User: The target is a DUF1292 domain-containing protein from Atopobiaceae.

Target sequence: MADGLDGIEDEETTIITLNYDDGTSEECEVIGVFGHDGSDYIALGPVEDEDDVYLYRYHEGDDETFSIAEIEDDLFDSVAEAYTQIMEEATA

Starting binder: NNARFVDFLGYRIEIDGQPGRLSKSDSGLSEEEIIRAIRRAMRAYENSEDREERRRYYVAIKGLKRLLRRVRRKAAAAQ

Backbone model:
């Protein structure tokens, strides 16, 4: 039951809810925050589609709050590459 | 769709814009390879004193754990 990685991982995952302007919503795991080119970004994993990763700009707020914002179109590819490099290095 | 706000710990935090979406194809990694990578990343995380390295290892651990669940789910569905 509680072997190695499986039990511990799932019990410590933070879930946030993204609420969309059409009234629908989506639960996401927080994958984590990473730095790139002097700014912070957050990776979220939608619970219902484990193939996808959502990326946003990330700013730490007061009292354990945060804000996130859309990544500018001209920066997205470099931020996505930074995320991809983290994953590629981990599996190298 | 634009995300308008996030519910977190009973607070509602407004956001502006939609997520940048990154979709992954199959990695080609076996369950055993993924487990080894997770263990390696966890050791690196615990041994690192650098904040940015620790954040990168944490992202790797969480991303690999998601990948592991995906690989296991696909293996179960193929049976």
């Amino acid at each position: 039951m509680a072997d190695g990685l499986d039990g511990i991982e799932d019990e410590e995952t933070t879930i946030i809810t993204l609420n969309y302007d059409d009234g629908t919503s989506e639960e996401c795991e927080v994958i984590g925050v990473f730095g790139h080119d002097g700014s912070d970004y957050i990776a979220l994993g939608p619970v219902e589609d484990e193939d996808d990763v959502y990326l946003y700009r990330y700013h730490e707020g007061d009292d354990e709050t945060f804000s996130i914002a859309e990544i500018e179109d001209d920066l997205f590819d470099s931020v996505a590459e930074a995320y991809t490099q983290i994953m590629e290095e981990a599996t190298a | 769709n634009n995300a308008r706000f996030v519910d977190f710990l009973g607070y509602r935090i407004e956001i502006d814009g939609q997520p940048g979406r990154l979709s992954k194809s199959d990695s080609g990694l076996s369950e055993e390879e993924i487990i080894r990578a997770i263990r390696r990343a966890m050791r690196a995380y615990e041994n690192s004193e650098d904040r940015e390295e620790r954040r990168r290892y944490y992202v790797a651990i969480k991303g690999l754990k998601r990948l592991l669940r995906r690989v296991r789910r696909k293996a179960a569905a193929a049976q």

Reply: Every structure and binding outcome here is predicted, and none is measured.

User: The starting binder is the parent. Its Q18 grazes target Y56 and E70, V59 sits against target G32, Y83 and I86, and R66 and R70 form salt bridges with target E29 and D51. Were it to carry Q18I, V59Y, R66K and R70H, how would it fare?

Reply: Likely far worse, so the parent stays. No reliable complex emerges. Tyrosine may be too large for the space V59 fills, but any of the edits could contribute.

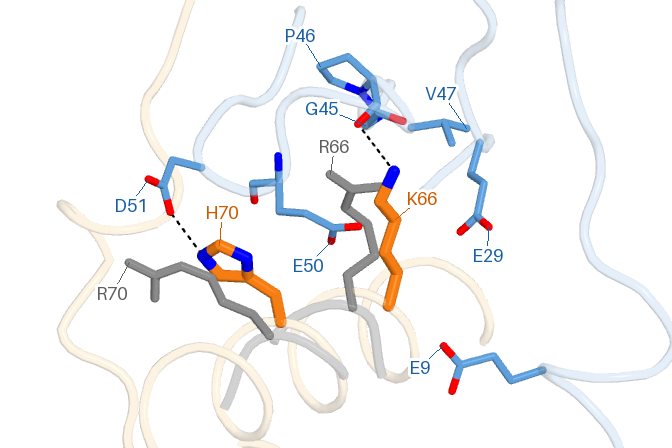
R66K and R70H near target E29, E50 and D51, with old side chains gray, new ones orange and target residues blue. Here and below, any dashes link polar atoms that lie close in one sampled model; some don't hold up in repeat predictions, and the text doesn't count them.

User: Would F5Y, R40K, E52P and R72L be worth keeping? F5 pairs its backbone with target N19, R40 hydrogen-bonds to target A90 and A92, E52 lies near the like-charged target D40, and R72 is free.

Reply: Not especially; predicted binding barely changes, and the edits are dropped. Y5 keeps the pairing, K40 only brushes target A92, and P52 and L72 make no lasting contact. Relief of the charge repulsion may offset the lost hydrogen bonds.

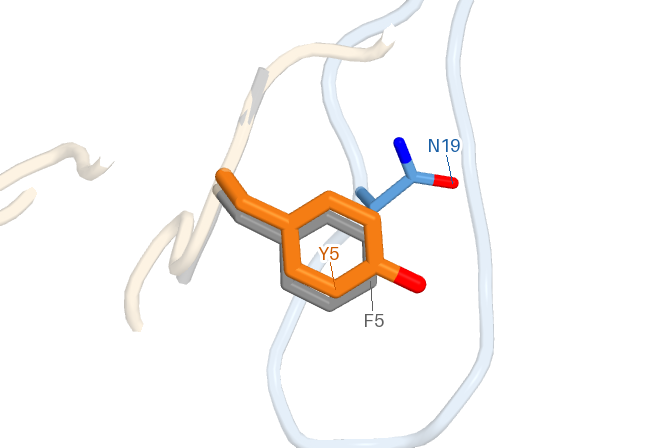
F5Y beside target N19.

User: How would binding shift with N2M, L22Y and R66F? N2 pairs with target D21, L22 rests on target A80 and Y83, and R66 bonds to target E29 and the backbone from G45 to D52.

Reply: It would probably not shift, so the parent stands. M2 keeps its pairing, and Y22 adds a hydrogen bond to target T84. F66 lies against target I31, G45, P46 and V53, so nonpolar packing may compensate for arginine's polar bonds.

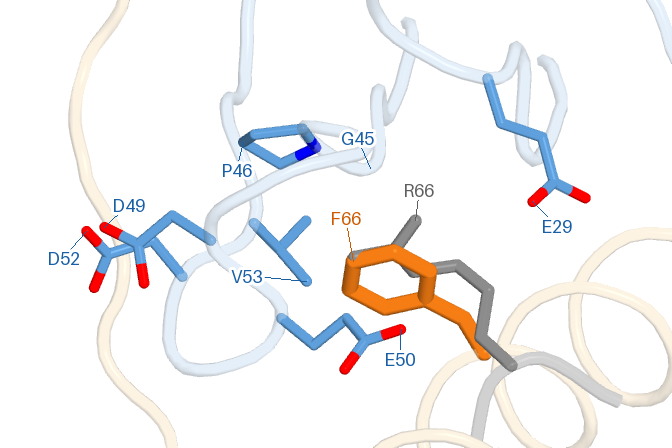
R66F among target E29, G45, P46 and V53.

User: N2 pairs with target D21, V6 touches target I16 and L18, and R70 bridges to target D51. How would N2Q, V6M and R70P compare?

Reply: Likely on par, and the parent remains. Q2 keeps the backbone bond, and the longer M6 also reaches target F66 and I68. P70 gives up the salt bridge, possibly cancelling that gain.

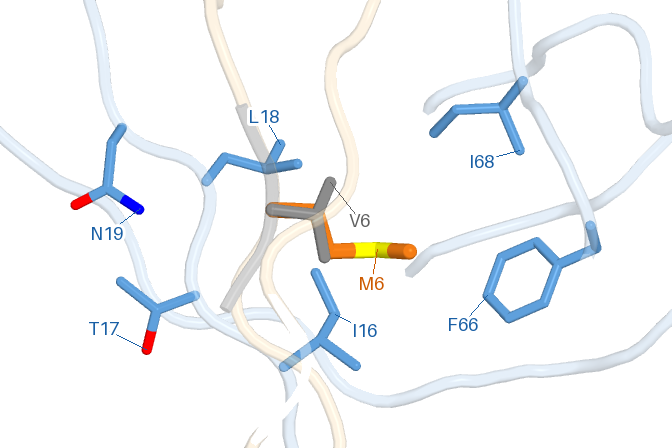
V6M near target I16, L18, F66 and I68.

User: Are Y11V, S23P, K24M and K65R worth adopting? Y11 is free, S23 hydrogen-bonds to target D52, K24 pairs with target D51, and K65 skims target E9.

Reply: Yes, predicted binding improves, and this candidate becomes the parent. V11 stays free and P23 loses the hydrogen bond. M24 keeps the pairing and settles against target D51 and V53, while R65 bonds to target E9 and the backbone of L5. Either gain could explain the result.

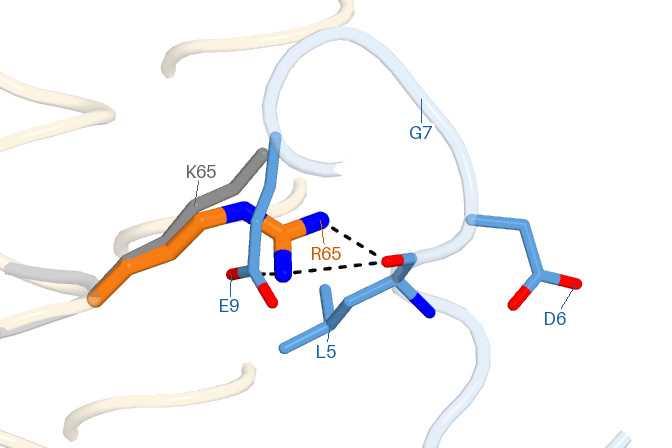
R65, from the K65R edit, near target L5 and E9.

User: What would N1F, F5M, Y58E and R72I do? N1 contacts target Y20 and D22, F5 pairs with target N19, Y58 covers target I31 and G32, and R72 is free.

Reply: Probably little, so none is kept. F1 and I72 lack partners, E58 hardly reaches target I31, and M5 moves to target T65. Binder I13 and I15 now pair with target N19, which may make up for the losses.

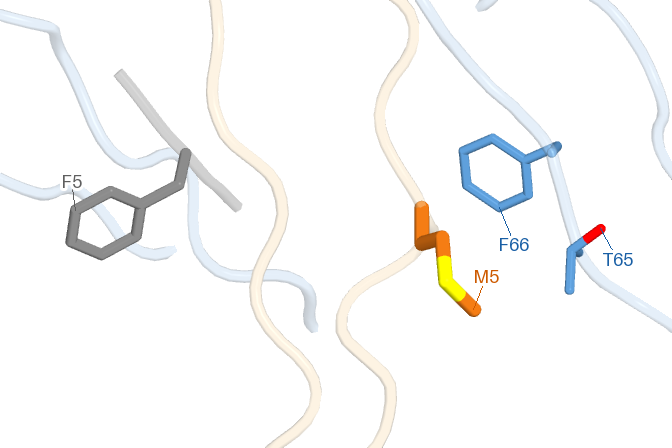
F5M near target T65 and F66, with the old binder overlaid on the new pose.

User: How would F5M, L22F and K62I fare? F5 pairs with target N19, L22 pairs with target V53 and touches L55, A80 and Y83, and K62 contacts target E29 and I31.

Reply: Likely level with the parent, which stays. The binder shifts: M5 comes free, F22 abandons the pairing for target Y83 and T84, and I62 retains only target I31. The contacts don't explain why these losses cost so little.

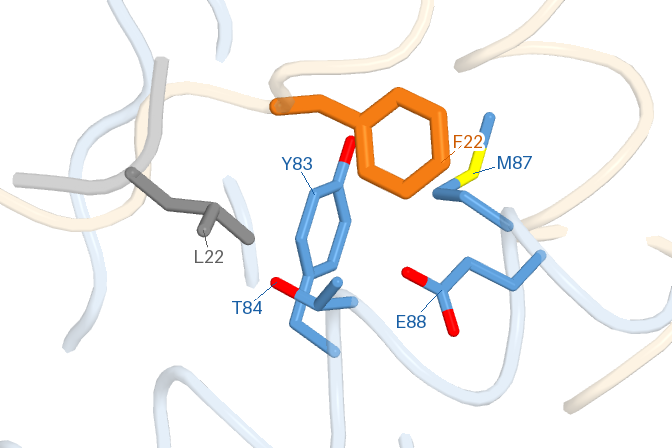
L22F near target Y83 and T84, with the old binder overlaid on the new pose.

User: V6 touches target I16, A37 touches target T91, R40 bonds to target A90, and V59 sits against target G32, Y83 and I86. Would V6I, A37G, R40I and V59K be worth keeping?

Reply: No, predicted binding falls sharply, with no dependable pose, and they are discarded. Lysine would put a charge on a largely nonpolar patch, and glycine can loosen a helix. Both V59 replacements accompany a collapse, suggesting a need for a compact side chain, though neither is tested alone.

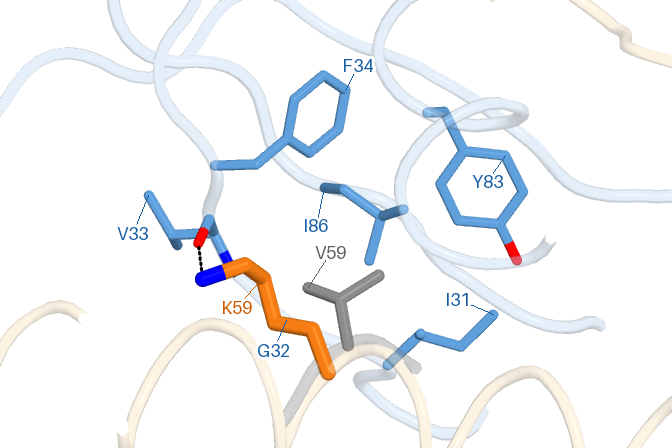
V59K near target G32, Y83 and I86.

User: How would binding respond to Q18L, R69F and R70K? Q18 hydrogen-bonds to target E70, R69 bridges to target E29 and E50, and R70 to target D51.

Reply: It would probably hold steady, leaving the parent in place. L18 and F69 make only glancing contact, while K70 preserves the salt bridge. The bridges from R69 appear dispensable, perhaps because water competes for such surface charges.

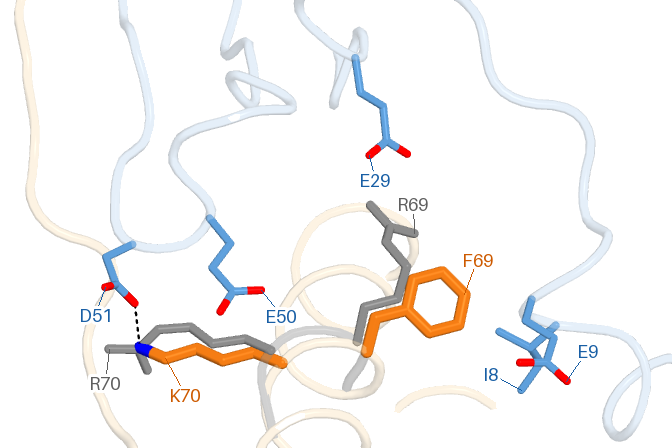
R69F and R70K near target E9, E29, E50 and D51.

User: Q18 bonds to target E70, S25 is free, and A37 touches target T91. Were the binder to carry Q18P, S25P and A37H, how would it do?

Reply: Likely better, and it becomes the parent. P18 rests on target E70, P25 stays free, and H37 adds a hydrogen bond to the backbone of target A90. That bond may help, as may prolines stiffening the loops, but their shares can't be separated.

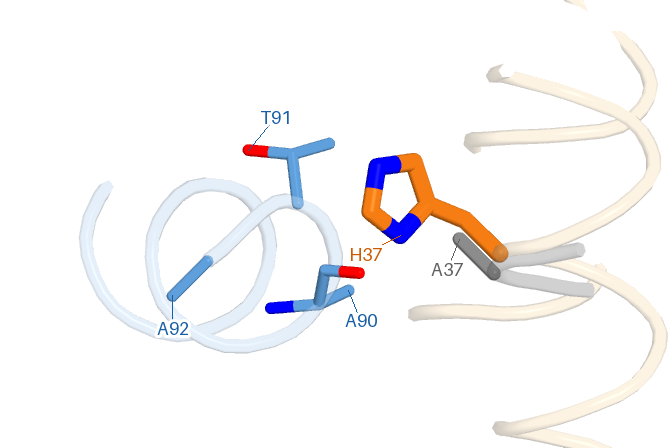
A37H beside target A90, T91 and A92.

User: Should P19N, L22V, E46R and R66K be adopted? P19 lies on target Y54 and Y56, L22 on target A80 and Y83, E46 is free, and R66 bonds to target E29, G45, P46, D49 and D52.

Reply: No, predicted binding declines, so the parent stays. N19 loses the packing against the tyrosines, V22 touches target L55 and F76 instead of A80 and Y83, and R46 is free. K66 loses the salt bridge and some backbone bonds. Since phenylalanine was tolerated at 66, the reduced packing at 19 and 22 may matter more.

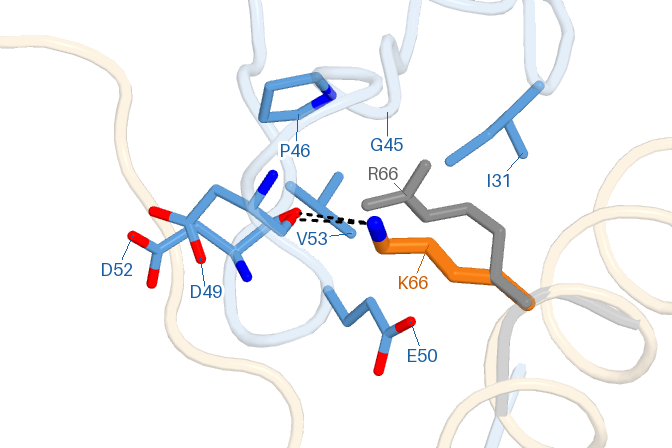
R66K near target G45, P46, D49 and D52.

User: How would R4L, D16H, G17L and L22R shift binding? R4 contacts target N19 and D21, D16 grazes target E70, G17 bonds to target Y56, and L22 pairs with target V53 and touches A80 and Y83.

Reply: It would likely weaken, and the edits are dropped. The binder moves, L4 and H16 lose contact, and L17 only skims target Y56. R22 leaves the pocket for the edge of target D49 and D52, plausibly because its charge suits nonpolar surroundings poorly.

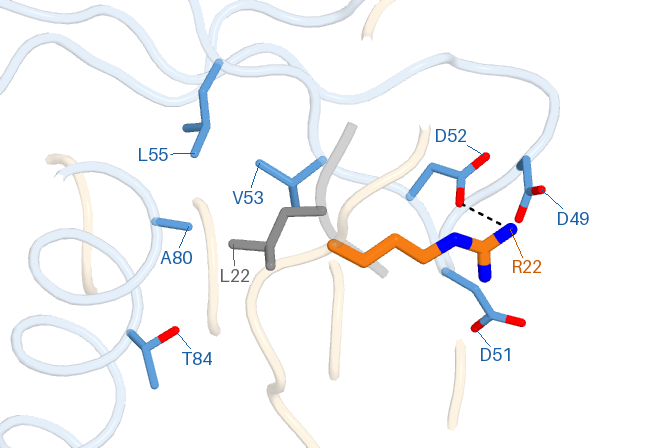
L22R near target D49, D52, V53 and A80.

User: R55 bridges to target D40, R56 contacts target I86 and E89, A60 brushes target I86, M87 and A90, and R69 bridges to target E29 and E50. How would R55Y, R56H, A60M and R69A compare?

Reply: Likely about equal, so the parent stands. Y55 meets target V33 and E60, H56 hydrogen-bonds to target E89, M60 leans on target I86, E89 and A90, and A69 is free. Added packing seems to balance the lost salt bridges.

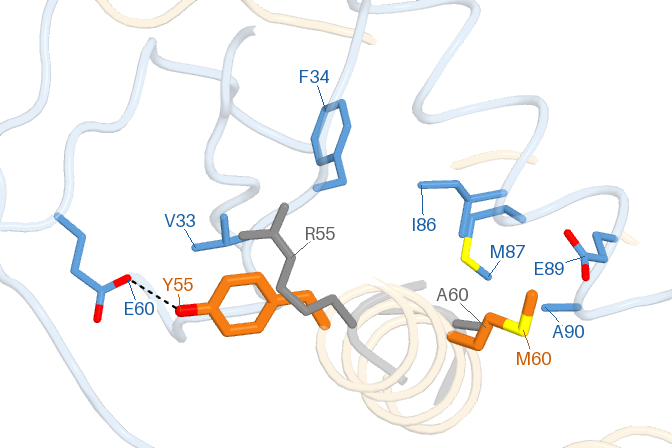
A60M and R55Y near target V33, E60, I86 and A90.

User: Would L22M, K62Q and K74R be worth keeping? L22 rests on target A80 and Y83, K62 contacts target D10, T13 and I31, and K74 is free.

Reply: Yes, binding is predicted to improve, making this the parent. M22 keeps those contacts and also packs against target V53 and L55, suggesting that its flexible chain fills the pocket well. Q62 retains only target I31, and R74 bridges to target E50 and D51. Binder P25 also settles onto target Y83 and M87, so no edit can take sole credit.

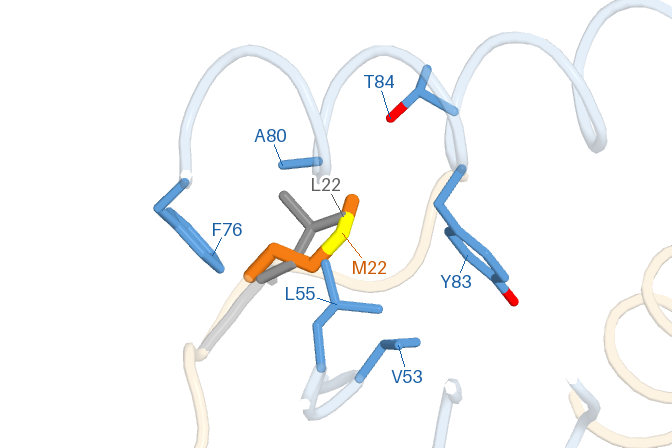
L22M among target V53, L55, A80 and Y83.

User: M22 fills that pocket, H37 bonds to target A90, and Q62 touches target I31. What would M22Y, H37T and Q62L do to binding?

Reply: Likely weaken it, so they are not kept. Y22 bonds to target T84 but loses packing on V53 and L55. T37 loses its hydrogen bond, and L62 still touches target I31. Tyrosine was tolerated in place of leucine, so it may simply fall short of methionine, or the loss at 37 may be responsible.

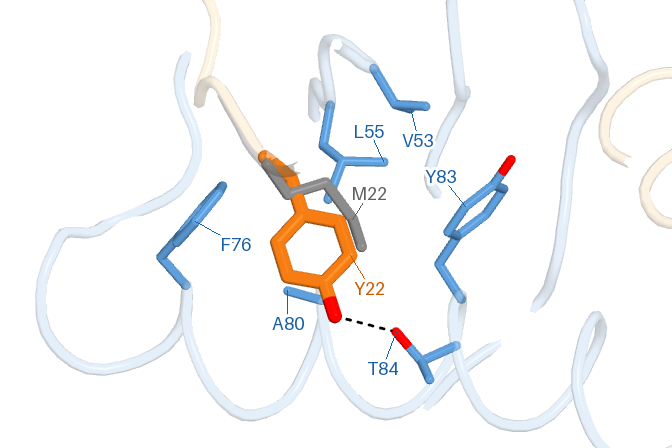
M22Y near target V53, L55, Y83 and T84.

User: How would F5T, E14L and R69Y fare? F5 pairs with target N19, E14 grazes target I68, and R69 bridges to target E29.

Reply: Likely on par, with the parent unchanged. T5 keeps the pairing and adds a side-chain hydrogen bond, L14 is free, and Y69 moves to target E9. Strand pairing uses the backbone, which probably explains the tolerance at 5.

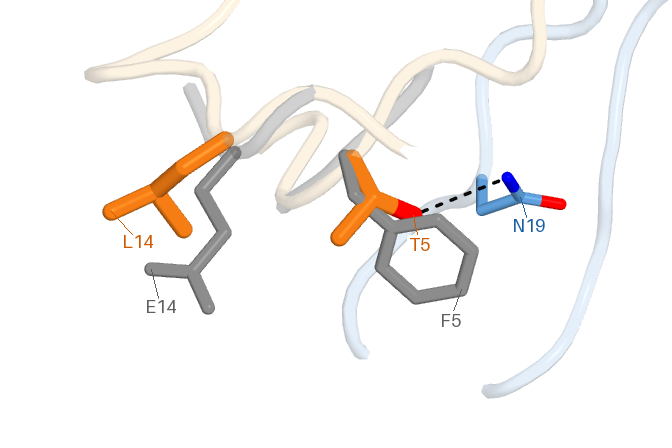
F5T and E14L, with target N19.

User: N2 and F5 pair with target D21 and N19, and Y58 covers target G32. Are N2H, F5H and Y58H worth adopting?

Reply: Not especially; predicted binding hardly moves, and the parent stays. H5 still pairs with target N19, while H2 and H58 keep only faint contact. These side chains seem to contribute little.

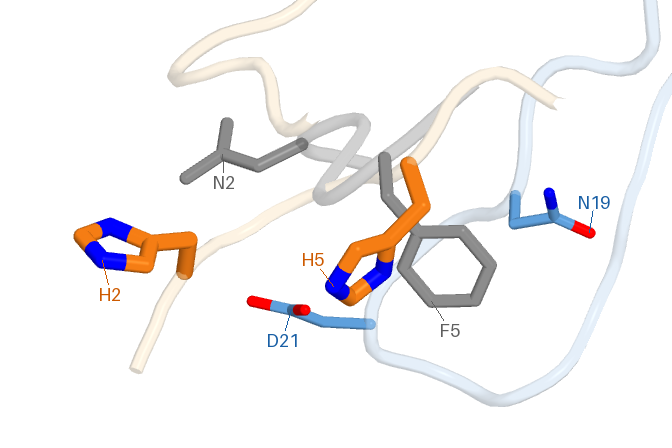
F5H and N2H beside target N19 and D21.

User: How would binding shift with I13A, I15V and M22I? I13 touches target F66, I15 touches target Y56 and I68, and M22 touches target V53, L55, A80 and Y83.

Reply: It would likely weaken, so the parent remains. A13 trades target F66 for N19 and I68, and V15 adds target Y20. I22 gains target F76 but loses L55 and A80. As with valine, branching near the backbone may fit this pocket poorly, though the smaller residues at 13 and 15 could also matter.

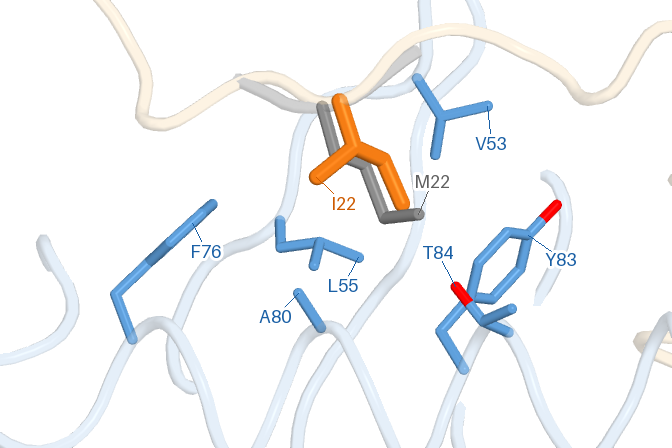
M22I among target V53, L55, F76, A80 and Y83.

User: D7 bonds to target T17 and N19, R21 bridges to target D52 and lies on Y54, A60 brushes target A90, and R73 bridges to target E50. How would D7H, R21E, A60V and R73Y fare?

Reply: Likely far worse, and they are dropped. H7 and Y73 lose contact, and V60 presses on target A90. E21 still touches target Y54 but puts a negative charge beside D52. That repulsion and the lost strand pairing at 7 are both plausible causes.

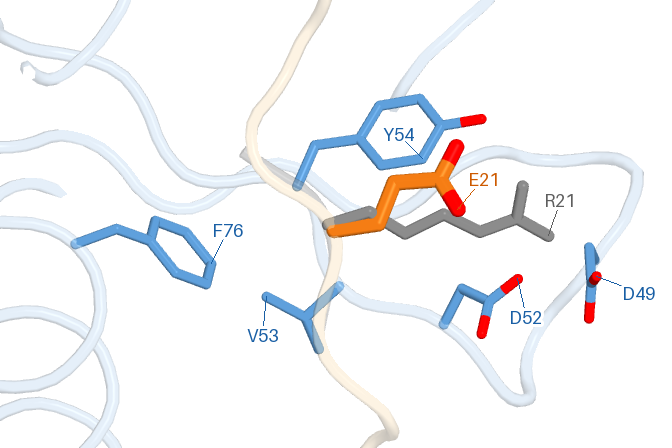
R21E near target D49, D52 and Y54.

User: Which design is best overall, and what does this target want?

Reply: The current parent is best, predicted to bind far better than the start. It carries Y11V, Q18P, L22M, S23P, K24M, S25P, A37H, K62Q, K65R and K74R.

Final binder: NNARFVDFLGVRIEIDGPPGRMPMPDSGLSEEEIIRHIRRAMRAYENSEDREERRRYYVAIQGLRRLLRRVRRRAAAAQ

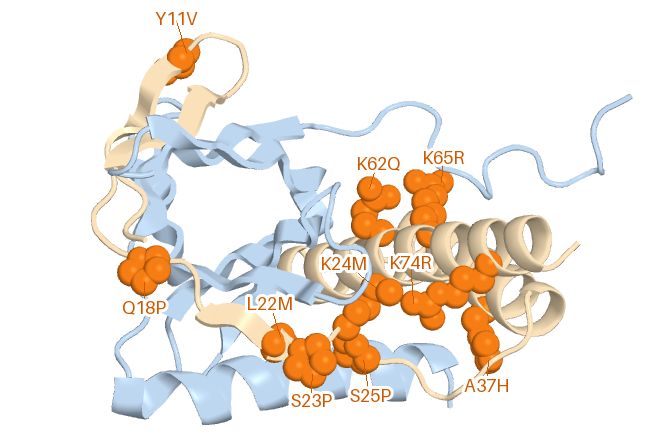
The final complex, with the target pale blue, the binder pale orange and side chains that differ from the start as orange spheres.

The predictions favor backbone pairing along two target edges: binder residues 2 to 7 with target T17 to D21, and binder G20, M22 and M24 with target L55, V53 and D51. Around these they favor nonpolar packing, with methionine at 22 in the pocket of target V53, L55, A80 and Y83, compact V59 against target G32, Y83 and I86, and P19 on target Y54 and Y56.

They also favor hydrogen-bond donors such as H37 near target A90, and positive side chains at 21 and along the binder's second helix, facing target E29, E50, D51 and D52. Binder positions 2, 5, 58 and 69 look tolerant, and 66 accepts arginine or phenylalanine.

With the caveat that edits always come in groups, the predictions argue against bulk or charge at 59, arginine, valine or isoleucine at 22, lysine at 66, a negative charge at 21, and disrupting the strand pairing at 7.